Interviewer: The target is the SseB protein N-terminal domain-containing protein from Campylobacter.

Target sequence: MRENKPFQSLLQTQKHRSKHNKEGKMLDEILDDERFSAMMKEHVFECVEYLLQNDRPFSAMTNLDLVKFDPELPEYIKSTFNAPVIVFTLAGYTFNSAKLTPEELSFEAGFGKENFASVVSFPLGAIMQILVENSPILVNFSIYKSQKNQLEKSMSALMSNPNNKDLFKK

Starting nanobody, numbered sequentially: QVQLQESGGGLVQAGGSLRLSCKASGITVRLSIMTWYRQAPGKERELVALIVHVGLTKTVDSVKGRFTISRDNVQNTVYLEMNNLKPEDTAVYYCNAKDVLSYRSYWGQGTQVTVSS

A model of the two together, with the target as the first chain:
């Protein structure tokens, strides 16, 4: 109780700027904070774990630069990627192939018209949204730390899959 | 009451630079996917650059290395830095905001960029 009054008084005496100048900076500091990012990763883990354990199909909107494909996708498939994000839908066979750890999600998926098979893996912090029936049930606004080491100045020819339309339409 | 207001367009000679701004109100840029589009006369609107809520960016190949999207979350504003402008960059440039919570999409009125040779 007593801390609130000194805190509020301190904020008022330092203020010569509009309230709006402070609000955006605090938001950035929280969303970029490493502890916040770790907390969001834990929530992503729990959400994916719940969905897998309860046999609930879902989609994950994921930072494409952090995704590993094994085997690597052929160039004719990679050239269709034109966004920095990819939405993976985990249903049927792909859902049943999923393996989850506290750090990583992996699964087997098919790509392109020939259904090229590849094992997909990425850190949980790369998940930006989890969707069920096209509705987001979890949004991760934080910055995954290794993203800044993998963000080059330019991102070349990234994939556009059918779900990329959902990011840019509506 | 979402509003997107573009500014910074104008007439510039080839090789020149412009910085477009998109000031948002009623929507939070940091919690949105922000996209610049352009539309030349008689052509369809095309994506130029985007920045997603976690800060990842994309620019299309035709402007790669010349255009840079960025944002200022304190000012709630998105920028398109356009360098080494070419006559083919002449278009109306539009700001689009998609709220990642509601998936609602909002458009600005556009700003004209004209590049003379």
């Amino acid at each position: 109780m007593r801390e609130n009054k000194p805190f509020q008084s301190l904020l008022q005496t330092q203020k010569h700027r509009s309230k709006h100048n402070k609000e955006g900076k605090m938001l950035d500091e929280i969303l970029d904070d490493e502890r916040f990012s770790a907390m969001m990763k834990e929530h992503v883990f729990e959400c994916v774990e719940y969905l897998l354990q309860n046999d609930r199909p879902f989609s994950a909107m994921t930072n494409l630069d952090l995704v590993k494909f094994d085997p690597e996708l052929p160039e004719y498939i990679k050239s269709t990627f034109n966004a920095p994000v990819i939405v993976f839908t985990l249903a049927g066979y792909t859902f049943n192939s999923a393996k989850l750890t506290p750090e990583e999600l992996s699964f087997e998926a098919g790509f392109g018209k020939e259904n090229f098979a590849s094992v997909v893996s990425f850190p949980l912090g790369a998940i930006m949204q989890i969707l069920v029936e096209n509705s987001p049930i979890l949004v991760n606004f934080s910055i995954y730390k290794s993203q800044k080491n993998q963000l080059e100045k330019s991102m070349s020819a990234l994939m556009s899959n059918p779900n990329n339309k959902d990011l840019f339409k509506k | 009451q979402v509003q997107l207001q573009e500014s910074g367009g104008g007439l510039v000679q080839a090789g020149g630079s412009l910085r477009l701004s998109c000031k948002a109100s009623g929507i939070t840029v940091r919690l949105s996917i922000m996209t610049w589009y352009r539309q030349a006369p008689g052509k369809e609107r095309e994506l130029v650059a985007l920045i997603v809520h976690v800060g990842l960016t994309k620019t299309v190949d035709s402007v790669k290395g010349r255009f840079t999207i960025s944002r200022d979350n304190v000012q709630n504003t998105v920028y398109l830095e356009m360098n080494n402008l070419k006559p083919e960059d002449t278009a109306v440039y539009y700001c689009n905001a998609k709220d990642v919570l509601s998936y609602r999409s909002y458009w600005g009125q556009g700003t004209q960029v004209t590049v003379s040779s």

Designer: All structures and binding outcomes here are predictions, with no experiments behind them.

Interviewer: Would Val100→Leu strengthen the binder's grip?

Designer: No, predicted binding stays roughly where it was. Either side chain in this CDR3 position rests against the target's Phe141. As the pose shifts, binder His53 gains a hydrogen bond to the target's Asn140 backbone, while binder Leu101 leaves target Val139, perhaps an even trade. The starting design remains the baseline.

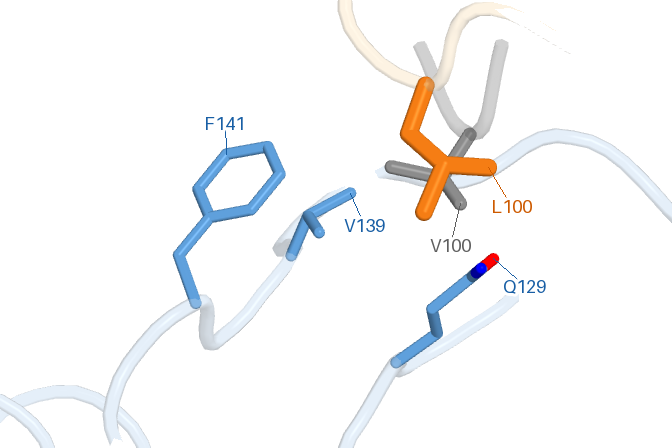
Val100→Leu near target Gln129, Val139 and Phe141, with the old side chain gray, the new one orange and target residues blue. Throughout, dashed lines are the polar contacts of just the one model drawn; the description keeps to bonds found in a majority of the models.

Interviewer: Is the Val54→Leu variant tighter or looser than the baseline?

Designer: Looser, by prediction. This CDR2 valine lies against target Met128, and with leucine the binder cannot be placed reliably. Both are hydrophobic, so shape may matter: leucine branches farther from the backbone. Valine stays.

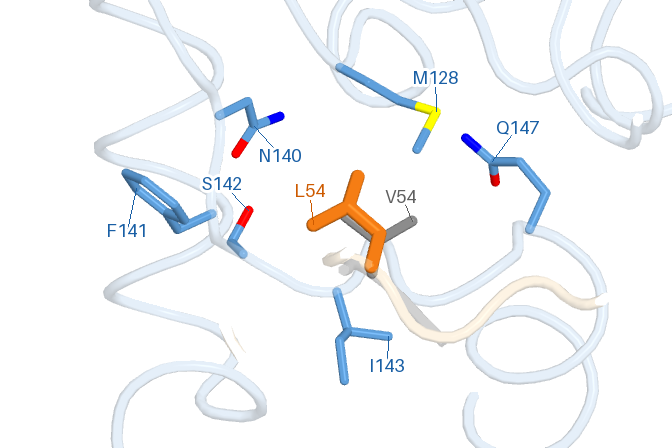
Val54→Leu near target Met128, Phe141 and Ile143.

Interviewer: What does Thr28→Ile/Arg30→Lys/Leu50→Ile/Leu56→Tyr do to binding strength?

Designer: Predicted strength decreases, so the set is dropped. In the baseline, CDR1's Arg30 lies along target Leu27 and Leu31 and hydrogen-bonds to the Phe141 backbone, while CDR2's Leu50 and Leu56 meet target Pro84. Lysine keeps the charge but loses arginine's broad hydrogen-bonding group. With no dependable pose, though, no single edit can be blamed.

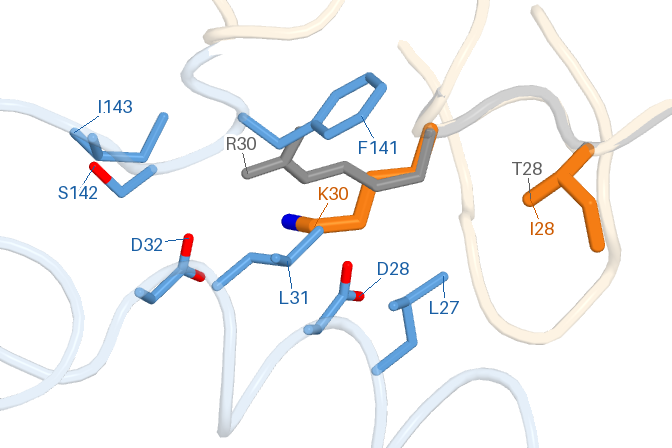
Arg30→Lys and Thr28→Ile, laid onto the earlier pose, near target Leu27, Asp28 and Phe141.

Interviewer: What would you anticipate from Thr28→Leu/Gly55→Ser/Lys58→Asp/Val100→Tyr?

Designer: A predicted decline, and no settled pose. The set reverses the charge at binder position 58, beside target Asn82 and Pro84, enlarges the residue facing target Phe141, and removes a flexible CDR2 glycine. Any of these might contribute, and none is kept.

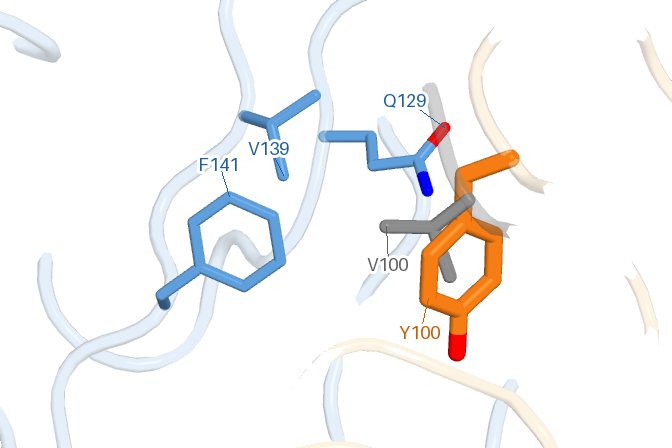
Val100→Tyr, laid onto the earlier pose, near target Gln129, Val139 and Phe141.

Interviewer: Rate Lys98→Trp: helps, hurts or neutral?

Designer: It is predicted to hurt. This CDR3 lysine has no consistent contact with the target, yet tryptophan leaves the pose uncertain. The contacts don't explain why. Lysine stays.

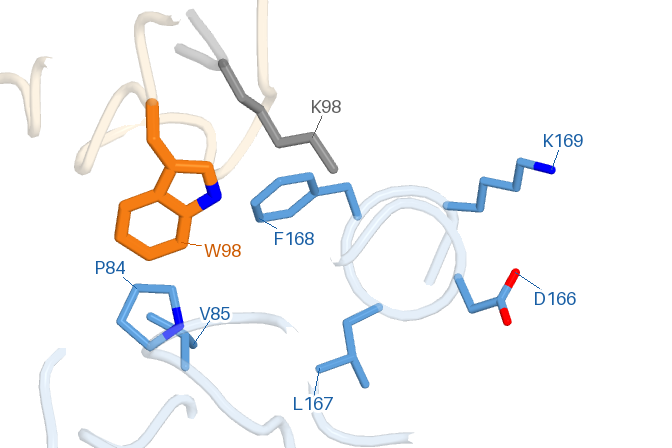
Lys98→Trp with target Pro84, Val85 and Phe168.

Interviewer: With Thr28→Arg/Leu56→Val/Lys58→Tyr/Val100→Tyr, would binding suffer?

Designer: Yes, in the model it would, so the baseline holds. Binder Leu56 sits against target Asn63 and Pro84, where valine has less reach, and the tyrosines put rings at positions that faced Pro84 and Phe141. The pose is too doubtful to separate these effects.

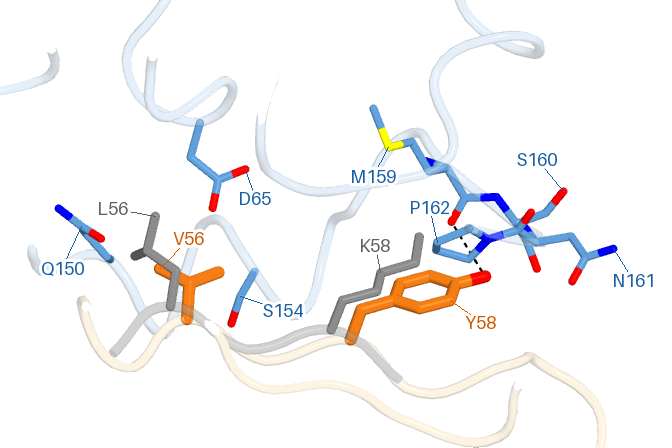
Lys58→Tyr and Leu56→Val with target Asp65, Gln150 and Ser154.

Interviewer: Would Leu31→Phe/Leu56→Tyr/Val100→Ile/Ser105→Gly strengthen the grip?

Designer: No, the predicted grip weakens, and the set is discarded. Binder Leu31 and Val100 both touch target Phe141, so enlarging them together could crowd it. That is conjecture, since the other edits come along and no reliable pose emerges.

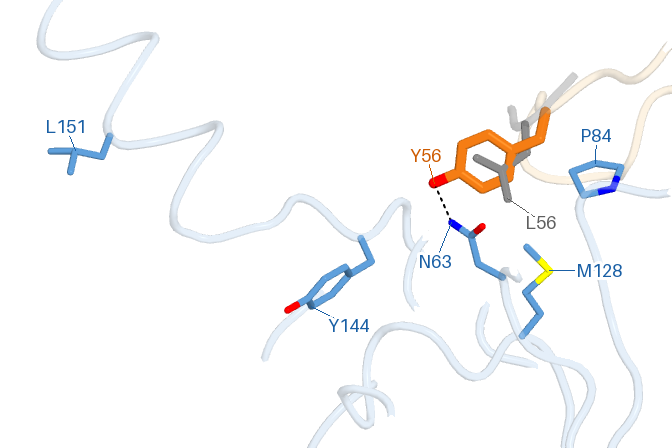
Leu56→Tyr near target Asn63, Pro84 and Met128.

Interviewer: Is Thr28→Val/Val54→Ala/Leu56→Phe/Val100→Thr tighter or looser?

Designer: Looser in the prediction, with an unresolved pose. Alanine offers target Met128 less hydrophobic surface, and threonine puts a hydroxyl where valine met target Phe141. Either could be costly, but neither is isolated. The baseline is unchanged.

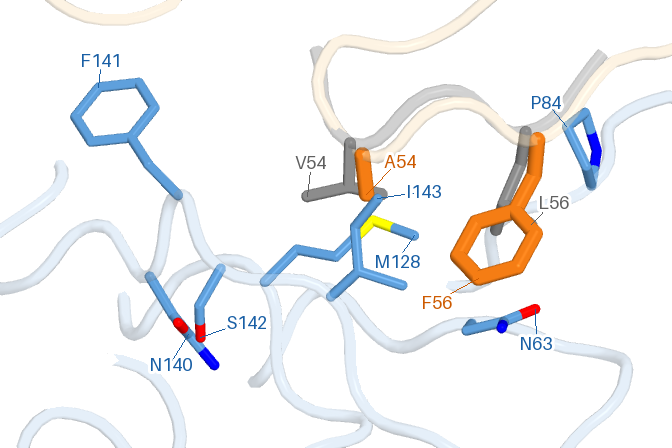
Leu56→Phe and Val54→Ala near target Asn63, Pro84 and Met128.

Interviewer: How does His53→Phe affect binding strength?

Designer: Predicted strength increases greatly. This CDR2 histidine sits against target Met128 and Phe141; phenylalanine keeps both and also reaches Gln129 and Val139. A nonpolar ring probably suits this largely hydrophobic patch better. The pose shifts, and binder Val100 gains a backbone hydrogen bond to target Gln129, though binder Leu101 loses Val139. This becomes the baseline.

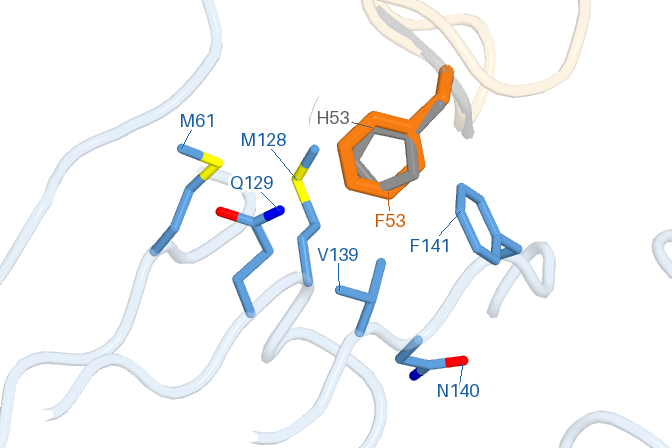
His53→Phe among target Met128, Gln129, Val139 and Phe141.

Interviewer: What would you expect from Arg30→Asn?

Designer: A steep predicted decline. In this baseline, binder Arg30 forms a salt bridge with target Asp28, lies along Leu27 and Leu31, and hydrogen-bonds to the Phe141 backbone. Short, neutral asparagine presumably cannot replace that reach and charge, and no credible pose remains. Arginine stays.

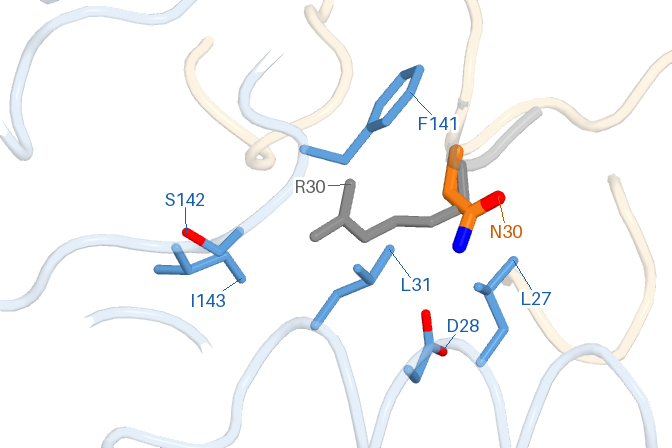
Arg30→Asn, laid onto the earlier pose, near target Leu27, Asp28, Leu31 and Phe141.

Interviewer: Does Lys58→Ser help, hurt or neither?

Designer: It is predicted to be neutral. This CDR2 lysine runs along target Asn82, Ala83 and Pro84, while serine touches only Pro84. The long, charged side chain seems dispensable, but the baseline keeps it.

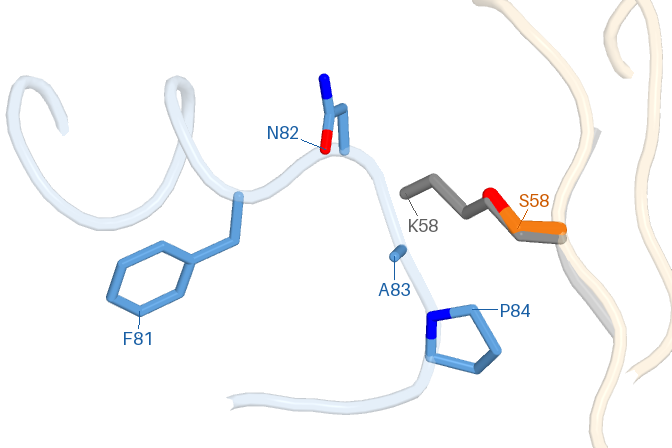
Lys58→Ser beside target Asn82, Ala83 and Pro84.

Interviewer: Would binding suffer with Tyr103→Gly?

Designer: No, it is expected to hold steady. Hydrogen bonds to target Gln129 disappear from both this CDR3 tyrosine and the binder's Val100 backbone. Binder Leu101 gains contact with target Phe141, which may compensate. The edit is not carried forward.

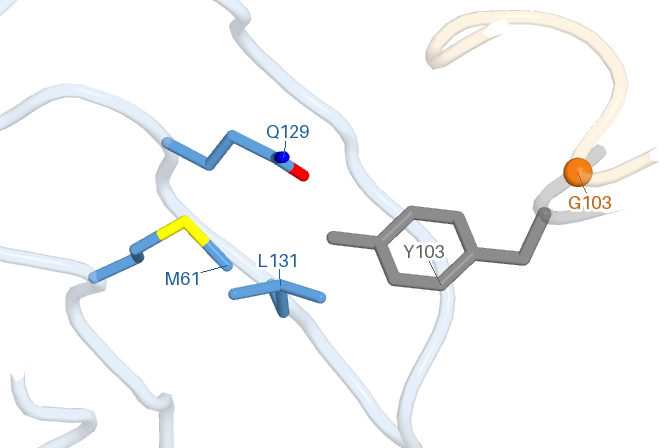
Tyr103→Gly near target Met61, Gln129 and Leu131.

Interviewer: Would Val54→Ile/Lys58→Ser/Val100→Leu/Tyr103→Asn strengthen the grip?

Designer: Yes, predicted binding strengthens, making this the baseline. Binder Ile54 keeps target Met128 and adds Ile143. Ser58 hydrogen-bonds to the target's Asn82 backbone, and Leu100 moves from target Phe141 to Val139. Asn103 preserves the bond to target Gln129, adds one to the Asn134 backbone and touches Pro136.

In the shifted pose, binder Ile33 meets target Met61, while Arg30 loses its bond to the target's Phe141 backbone. The serine and leucine edits were each neutral alone on earlier baselines, so the credit belongs to the set.

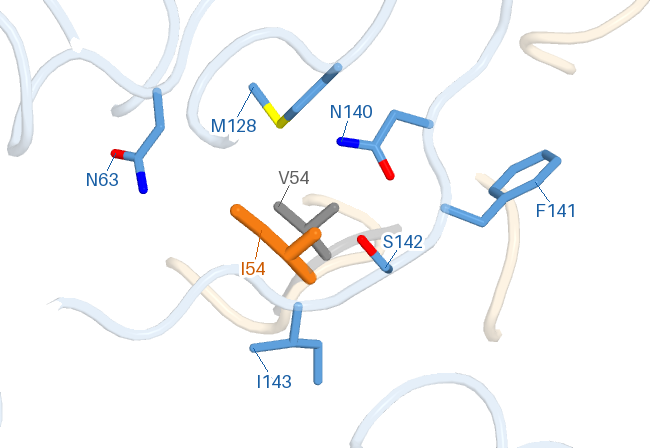
Val54→Ile near target Met128, Phe141 and Ile143.

Interviewer: Is Leu31→Pro/Ile33→Leu/Phe53→Ser/Leu56→Lys tighter or looser?

Designer: Far looser, as modelled, with no trustworthy pose. Serine removes the ring against target Met128 and Phe141, lysine brings charge beside target Pro84, and proline may distort CDR1. Losing the ring is a plausible cause, though not an isolated one. The set is dropped.

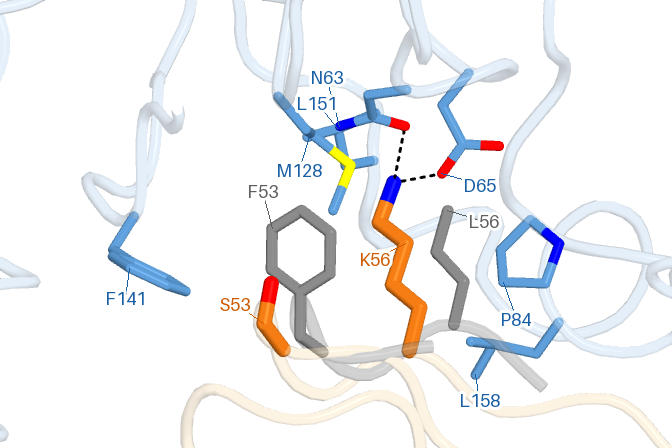
Leu56→Lys and Phe53→Ser near target Pro84, Met128 and Phe141.

Interviewer: What is the impact of Ile54→Leu/Leu100→Lys/Ser102→Asn/Asn103→His?

Designer: Predicted strength falls sharply, and the pose becomes uncertain. Leucine at binder position 54 already fared poorly alone. Here lysine also replaces a hydrophobic contact with target Val139, and histidine may not reproduce asparagine's hydrogen bonds to target Gln129 and Asn134. The baseline stands.

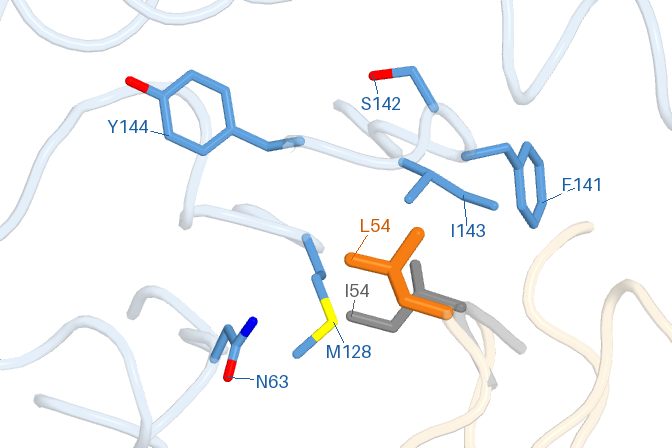
Ile54→Leu, laid onto the earlier pose, near target Met128, Phe141 and Ile143.

Interviewer: What would you anticipate from Ile54→Phe?

Designer: A large predicted decline. The ring still touches target Met128 but trades Ile143 for Asn63. The pose shifts, separating binder Ile33 from target Met61, and binder Leu100 and Leu101 from target Val139. Taken with the leucine result, this suggests the site prefers a compact side chain branched near the backbone. Isoleucine stays.

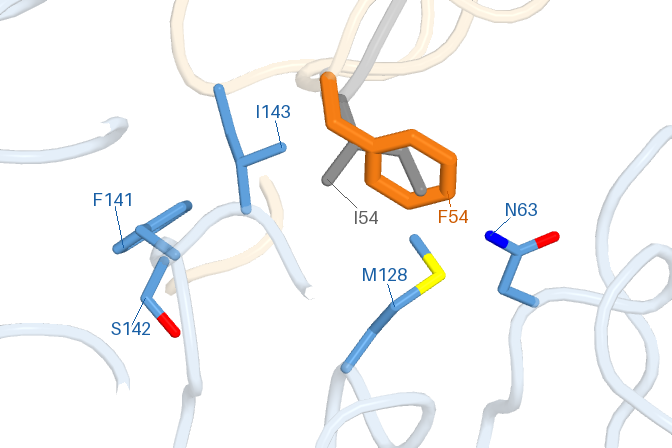
Ile54→Phe near target Asn63, Met128 and Ile143.

Interviewer: How do you rate Leu50→Met?

Designer: It is predicted to help, and is kept. Leucine touches target Pro84, while methionine also reaches Ala83, perhaps because its flexible, unbranched chain follows that loop more closely. Binder Ser58 picks up target Ala83 too, and Asn103 gains target Leu131.

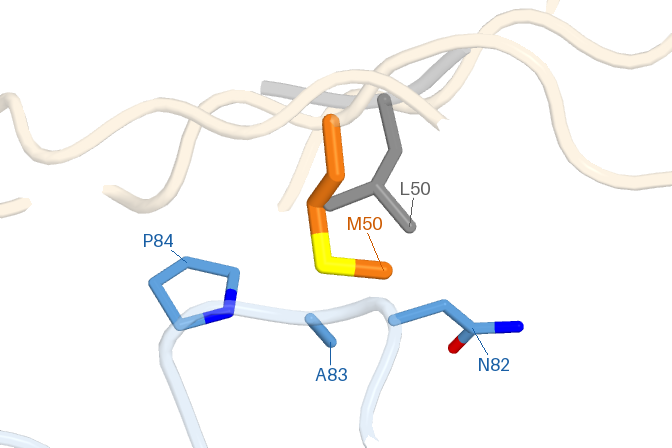
Leu50→Met beside target Asn82, Ala83 and Pro84.

Interviewer: Which design is best overall?

Designer: The one carrying Leu50→Met/His53→Phe/Val54→Ile/Lys58→Ser/Val100→Leu/Tyr103→Asn. It is predicted to bind far better than the start, with a confidently modelled interface.

Final sequence: QVQLQESGGGLVQAGGSLRLSCKASGITVRLSIMTWYRQAPGKERELVAMIVFIGLTSTVDSVKGRFTISRDNVQNTVYLEMNNLKPEDTAVYYCNAKDLLSNRSYWGQGTQVTVSS

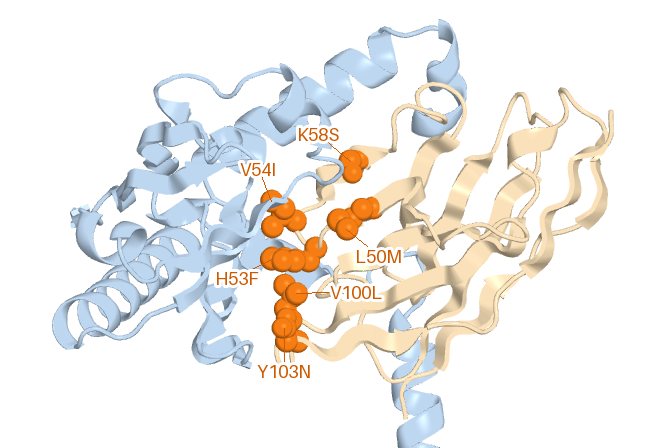
The whole final complex, with the target pale blue, the binder pale orange and side chains that differ from the start as orange spheres.

Interviewer: What does this target want from a binder?

Designer: The predictions favor hydrophobic cover for its Met128, Val139, Phe141 and Ile143. That means a nonpolar ring at binder position 53, isoleucine or valine at 54, and aliphatic residues at 31, 100 and 101. The target's Pro84 loop suits methionine at 50, alongside Leu56, and a small serine suffices at 58.

Among polar contacts, they favor binder Arg30 paired with target Asp28. Binder Asn103 fits against target Gln129 and Asn134, although that position tolerated glycine earlier.

They disfavor a short, neutral residue at binder position 30, leucine or phenylalanine at 54, and tryptophan at 98. Every variant changing binder Leu56 also fared worse, but always with other edits, so that warning is less certain.